# Substitutions in a nanobody against a Shewanella STAS domain

A protein surface that mixes acidic, basic and nonpolar side chains poses a chemical problem. Burying a polar group costs it its water, so a binder must offer replacement partners while also fitting the nonpolar patches. Here that surface belongs to a STAS domain-containing protein from Shewanella, and the binder is a 119-residue nanobody. All structures and binding effects below are computed estimates that only experiments could confirm.

Target sequence: MTDQTIKLDSELTIRNIQPIFARLSELLTHDKLLHIDVSQLSRVDTAGAQLLYLFSQTCNARSLKVEWQGGQPELRSNLKSLGIVIPELQSDTQEKML

Starting nanobody: QVQLVESGGGLVQAGGSLRLSCTASGRTSSINAVAWFRQAPGKEREFLATVYYSDGDPYYMDSVKGRFTISRDKGKNTVYLQMDSLKPEDTAVYYCTAKLKDRPYLRYWGQGTQVTVSS

Predicted starting complex, target first:
Amino acid sequence: MTDQTIKLDSELTIRNIQPIFARLSELLTHDKLLHIDVSQLSRVDTAGAQLLYLFSQTCNARSLKVEWQGGQPELRSNLKSLGIVIPELQSDTQEKML
Amino acid sequence: QVQLVESGGGLVQAGGSLRLSCTASGRTSSINAVAWFRQAPGKEREFLATVYYSDGDPYYMDSVKGRFTISRDKGKNTVYLQMDSLKPEDTAVYYCTAKLKDRPYLRYWGQGTQVTVSS
């Protein structure tokens, strides 16, 4: 673990969200580049999806330096079925704006 | 828009070094960050390193940390990737990319430059 990186496991759901929320909040306390590795993440429920969305929006609103890694097709499909768009997890987004 | 042109790729023996250059043109004053990616045959694109212009403190993925160094020449709108201790596994097309301040979710890509590391 580093003060710049979080690597998520295969699920982000109400059952495991509290320590992940705490870790993401800790990452937001500094202005170093943040590396968010979701390459193993495939399943989210509404709570997990909302956490990722709020984190993405917070990083953008504060102009934080962030690099997202991964985004399996299953994760993108799961987020879409929940009605949540996280721009950093869209496949190969050139010229796209929100 | 911004255009990015990579150069400096080529054939090198294992253990050798190359320096890649990425020269930007167009809306260069709007560039917020530059990042390097690579793509080996049959693999997905791989993020390697990035530098944000606001602080100049580079970030490196573990696979290249200690071997690759990103640096910037502000006067020439050029970012470099110094690649040392090259391995055959580093063989790939290397891409320079940029993000602009006013479009935080978009990434602009160069055409790529081939790096081939022979054993």

Numbering runs sequentially along each chain, not by an antibody scheme. In the starting model, the nanobody's CDR2 and CDR3 loops and nearby framework cover a target strand bearing Lys65 and Glu67, together with neighbouring loops and helices. Each step makes one substitution in the parent, the best design so far.

## Step 1: R107K

Replacing Arg107 in CDR3 with lysine is predicted to be severely damaging. The arginine forms a salt bridge with target Glu67, whereas the variant has no reliable binding mode. Lysine keeps the charge, so the reach or forked shape of arginine probably matters.

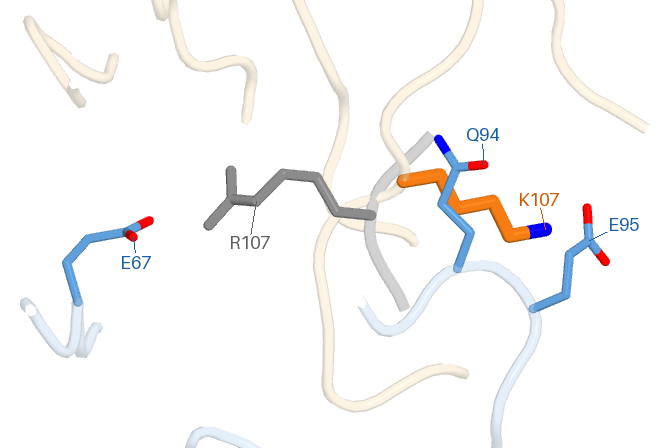
R107K overlaid on the parent's pose near target Glu67, Gln94 and Glu95, with the old side chain gray, the new one orange and target residues blue. Only one of the repeated predictions is pictured each time, with dashes for its possible hydrogen bonds; only those that persist from model to model count as bonds in the text.

## Step 2: Y105R

Arginine in place of CDR3 Tyr105 is predicted to be advantageous, and this design becomes the parent. Tyrosine hydrogen-bonds to target Asn60 and rests against Asn60, Pro87 and Glu88. Arginine keeps that packing, hydrogen-bonds instead to target Ser56 and Gln57, and adds a salt bridge with Glu88, which plausibly explains the gain.

Elsewhere, binder Glu44 meets target Ser39, and the backbones of binder Arg45 and Phe47 hydrogen-bond to target Gln69. Binder Tyr59 loses contact with target His35.

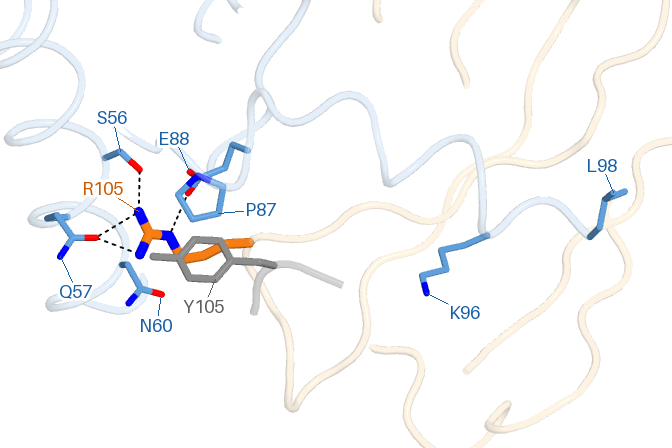
Y105R among target Ser56, Gln57, Asn60, Pro87 and Glu88.

## Step 3: Y59W

The model finds tryptophan at CDR2 position 59 advantageous, so it is carried forward. The parent's tyrosine packs only against target Leu33. Tryptophan also lies against target Gln4 and His35 and hydrogen-bonds to Gln4. Its larger ring system seems to cover this patch more fully.

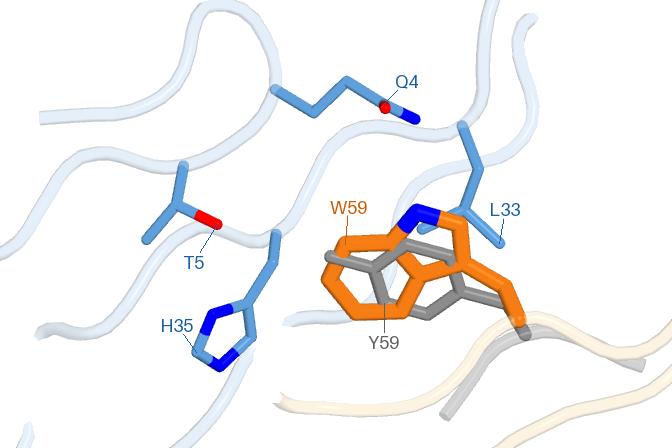
Y59W beside target Gln4, Thr5, Leu33 and His35.

## Step 4: V34T

Changing CDR1 Val34 to threonine is predicted to be damaging. Neither residue holds a steady target contact, yet binder Glu44 leaves target Ser39 and binder Trp109 leaves target Asp92. The effect looks indirect, perhaps because a hydroxyl replaces a methyl group that supports the nanobody's fold.

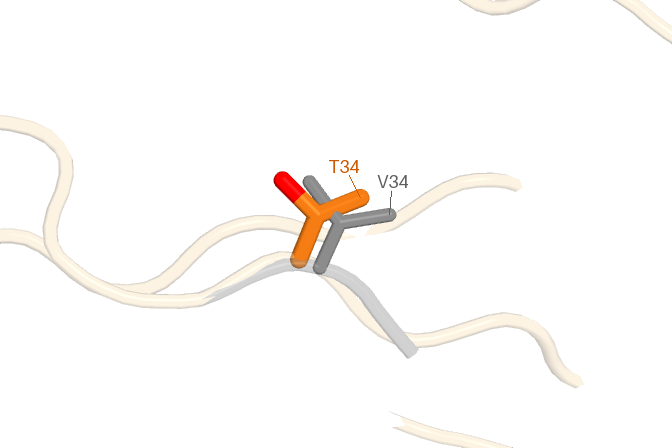
V34T, with no target residue close enough to draw.

## Step 5: P58T

Threonine for CDR2 Pro58 is predicted to be tolerated, with no clear change, and the parent stays. Neither side chain steadily touches the target. Binder Asp57 gains a salt bridge with target Lys65 while binder Trp59 loses its contacts with target Gln4, and these changes may cancel.

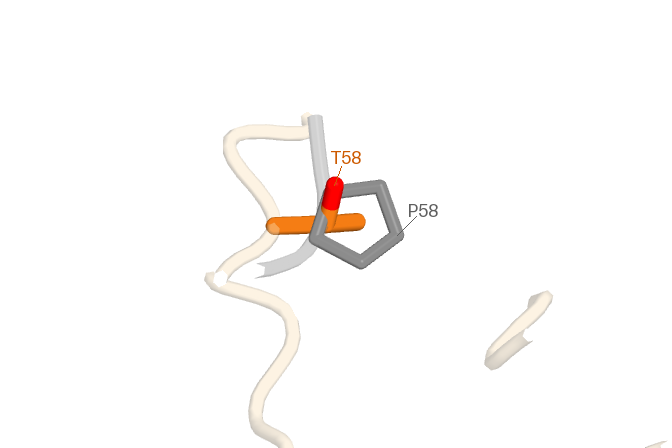
P58T, with no target residue within drawing range.

## Step 6: R105K

Lysine at binder position 105 is expected to be highly damaging. It still packs against target Asn60 and Pro87, but lacks arginine's hydrogen bonds to Ser56 and Gln57 and its salt bridge with Glu88. Binder Glu44, Phe47 and Trp109 also lose packing. A single ammonium group apparently cannot serve as many partners as a guanidinium group.

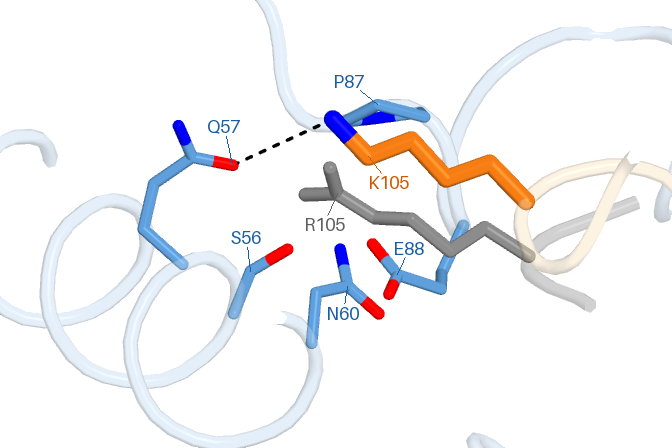
R105K near target Ser56, Gln57, Asn60, Pro87 and Glu88.

## Step 7: D55S

Exchanging CDR2 Asp55 for serine is predicted to be very damaging. Aspartate pairs with target Lys65, and the variant cannot be placed on the target with confidence. Serine is polar but short and neutral, so it probably cannot stand in for that ion pair.

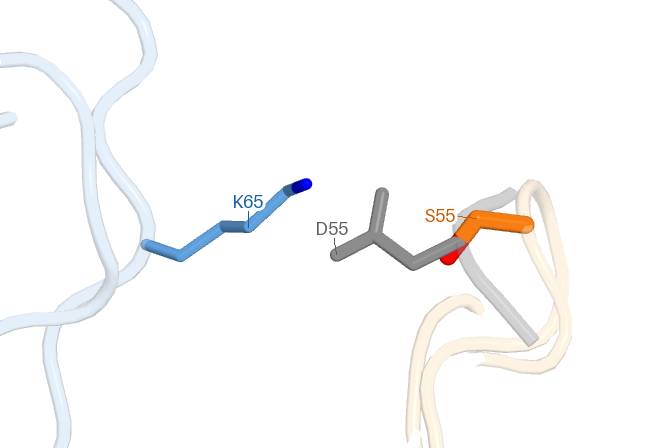
D55S superimposed on the parent's pose beside target Lys65.

## Step 8: Y52G

Reducing CDR2 Tyr52 to glycine is severely damaging in the prediction. In the parent, tyrosine lies against target Leu33 and Lys65 and hydrogen-bonds to Glu67. With glycine, no dependable complex emerges. Removing the side chain may both leave a gap and loosen the loop.

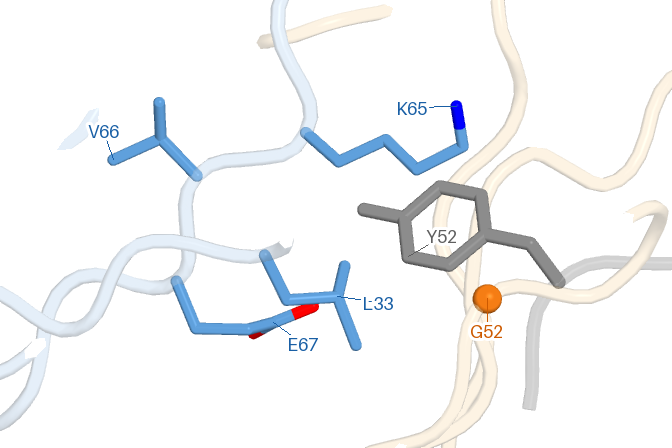
Y52G near target Leu33, Lys65, Val66 and Glu67.

## Step 9: R105I

The calculation rates isoleucine at binder position 105 as strongly damaging. Like arginine, it packs against target Asn60, Pro87 and Glu88, but it can form neither the hydrogen bonds nor the salt bridge. Binder Glu44 also loses its packing, and Trp59 its hydrogen bond. Nonpolar contact alone appears insufficient here.

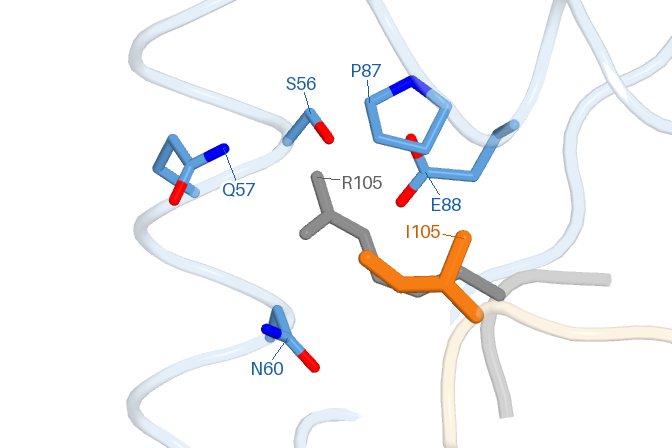
R105I among target Ser56, Gln57, Asn60, Pro87 and Glu88.

## Step 10: Y52T

Threonine in place of binder Tyr52 is predicted to be very damaging, leaving the binding mode uncertain. It retains a hydroxyl but lacks the ring that covers target Leu33 and Lys65 and carries the hydroxyl out to Glu67. Together with glycine, this suggests that the position needs size and reach.

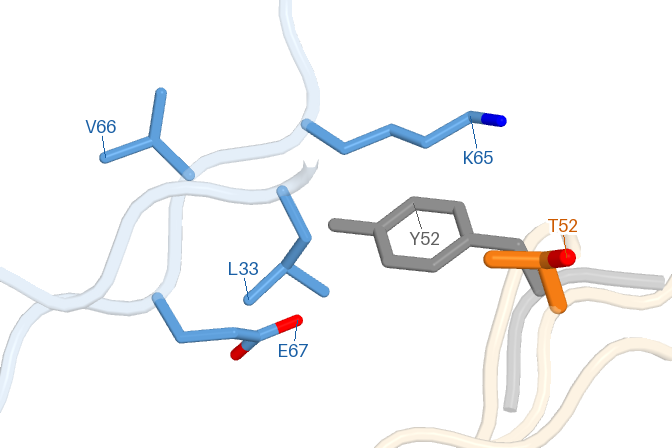
Y52T laid onto the parent's pose near target Leu33, Lys65, Val66 and Glu67.

## Step 11: T50Y

Enlarging CDR2 Thr50 to tyrosine is expected to be severely damaging. Threonine packs against target Glu67 in the starting model, while the variant yields no trustworthy placement. The ring may crowd the groups that gather around this glutamate.

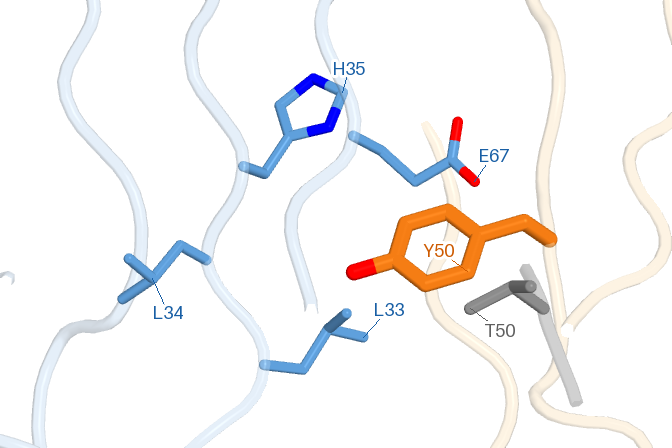
T50Y near target Leu33, Leu34, His35 and Glu67.

## Step 12: D55W

For tryptophan at binder position 55, the predicted effect is highly damaging. The ring packs against target Lys65, but aspartate's salt bridge is gone. Since a small neutral residue and a large one both fare poorly, negative charge is the likely requirement.

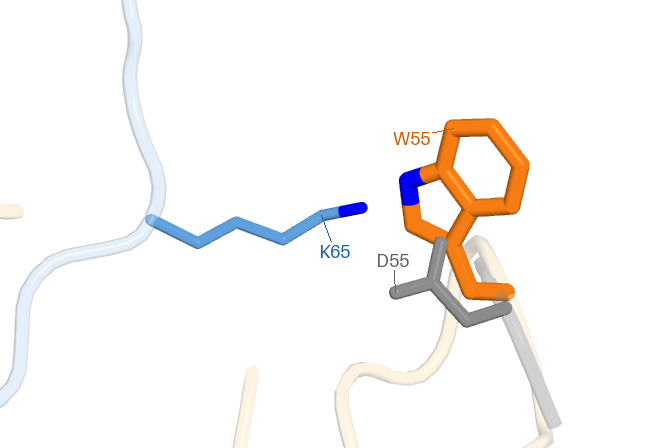
D55W beside target Lys65.

## Step 13: K99A

Trimming CDR3 Lys99 to alanine is predicted to be strongly damaging. Lysine forms a salt bridge with target Glu67 and hydrogen-bonds to the backbone of Val66. Alanine can do neither, and no convincing complex is found. Binder Arg107 alone seems insufficient as a charged partner for Glu67.

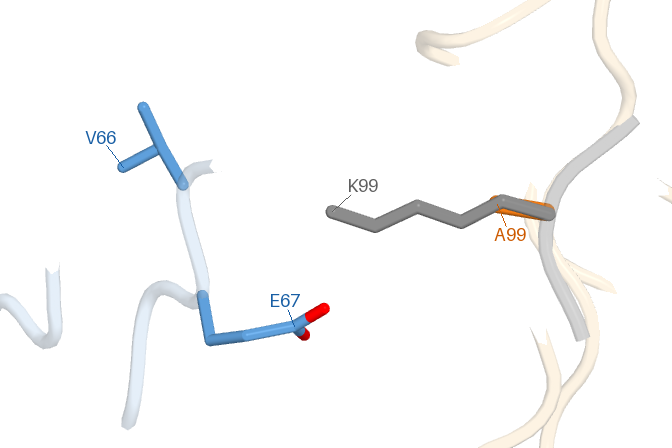
K99A overlaid on the parent's pose near target Val66 and Glu67.

## Step 14: R105N

Asparagine at binder position 105 is modelled as very damaging. Of arginine's contacts, only packing against target Asn60 and Pro87 survives, and binder Glu44, Phe47 and Trp59 lose interactions too. The neutral amide can donate hydrogen bonds but is probably too short to reach arginine's polar partners.

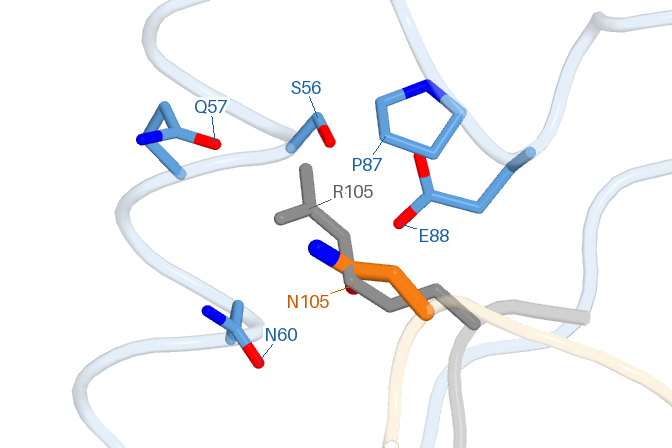
R105N near target Ser56, Gln57, Asn60, Pro87 and Glu88.

## Step 15: P58A

Alanine for binder Pro58 is predicted to be advantageous, making this the new parent. Neither residue has a steady target contact, but the neighbours shift. Binder Trp59 gains packing against target Lys32 while giving up His35 and its hydrogen bond to Gln4. Binder Met61 meets target Met1, and binder Asp62 hydrogen-bonds to target Thr2.

The loop may settle differently with alanine. Removing proline cannot be the whole explanation, because threonine brings no gain, and the contacts leave the cause open.

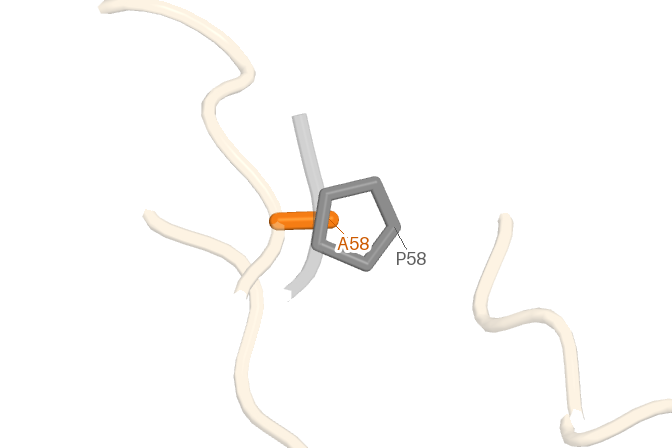
P58A, with no target residue near enough to show.

## Step 16: D57Q

Turning CDR2 Asp57 into glutamine is predicted to be severely damaging. The parent's salt bridge to target Lys65 becomes a hydrogen bond from a neutral side chain, and binder Glu44, Phe47 and Trp59 each lose an interaction. As at position 55, Lys65 appears to favor a carboxylate.

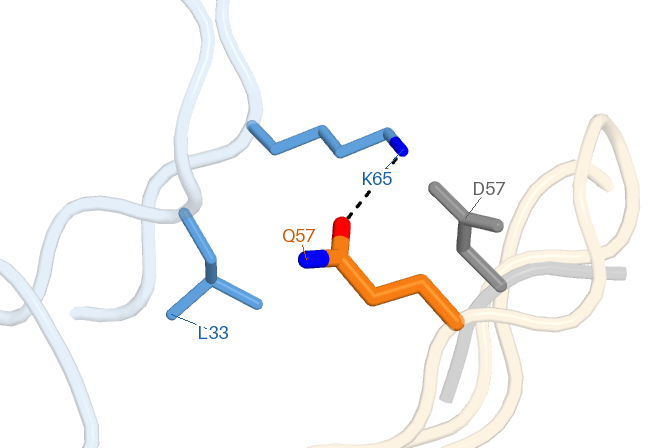
D57Q near target Leu33 and Lys65.

## The resulting design

The best design carries Y105R, Y59W and P58A. It is predicted to bind far better than the starting nanobody, with a confidently modelled interface.

Final nanobody: QVQLVESGGGLVQAGGSLRLSCTASGRTSSINAVAWFRQAPGKEREFLATVYYSDGDAWYMDSVKGRFTISRDKGKNTVYLQMDSLKPEDTAVYYCTAKLKDRPRLRYWGQGTQVTVSS

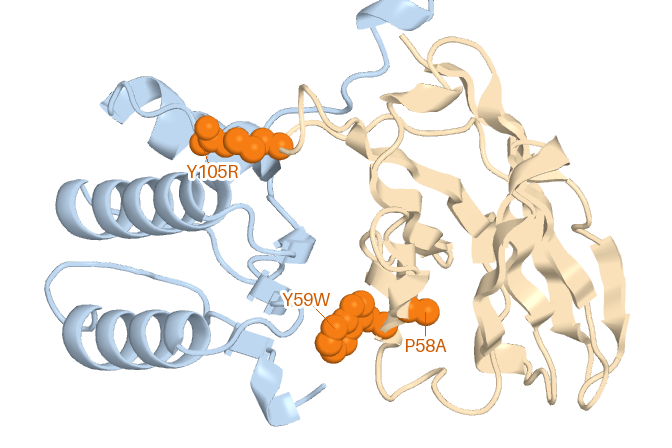
The whole final complex, with the target pale blue, the binder pale orange and side chains that differ from the start as orange spheres.

## What this target asks of a binder

The predictions favor complementary charges along the target's strand. Target Lys65 takes carboxylates from binder Asp55 and Asp57, while target Glu67 takes positive charges from binder Lys99 and Arg107. On the helical patch around target Ser56, Gln57 and Glu88, arginine is the best residue tried at binder position 105, combining reach, hydrogen bonding and charge.

Aromatic rings supply the favored packing: binder Tyr52 against target Lys65, and binder Trp59 against target Gln4, Lys32 and Leu33. Away from direct contact, alanine is preferred at binder position 58 and valine at 34. Framework residues, including binder Arg45 paired with target Asp92, extend the modelled interface but remain untested by substitution.

The predictions argue against neutralizing binder positions 55, 57, 99 or 105, shrinking Tyr52, or placing a bulky ring at position 50. They also warn against treating lysine as equivalent to arginine at 105 or 107, where the shape of the charged group appears to matter along with its sign.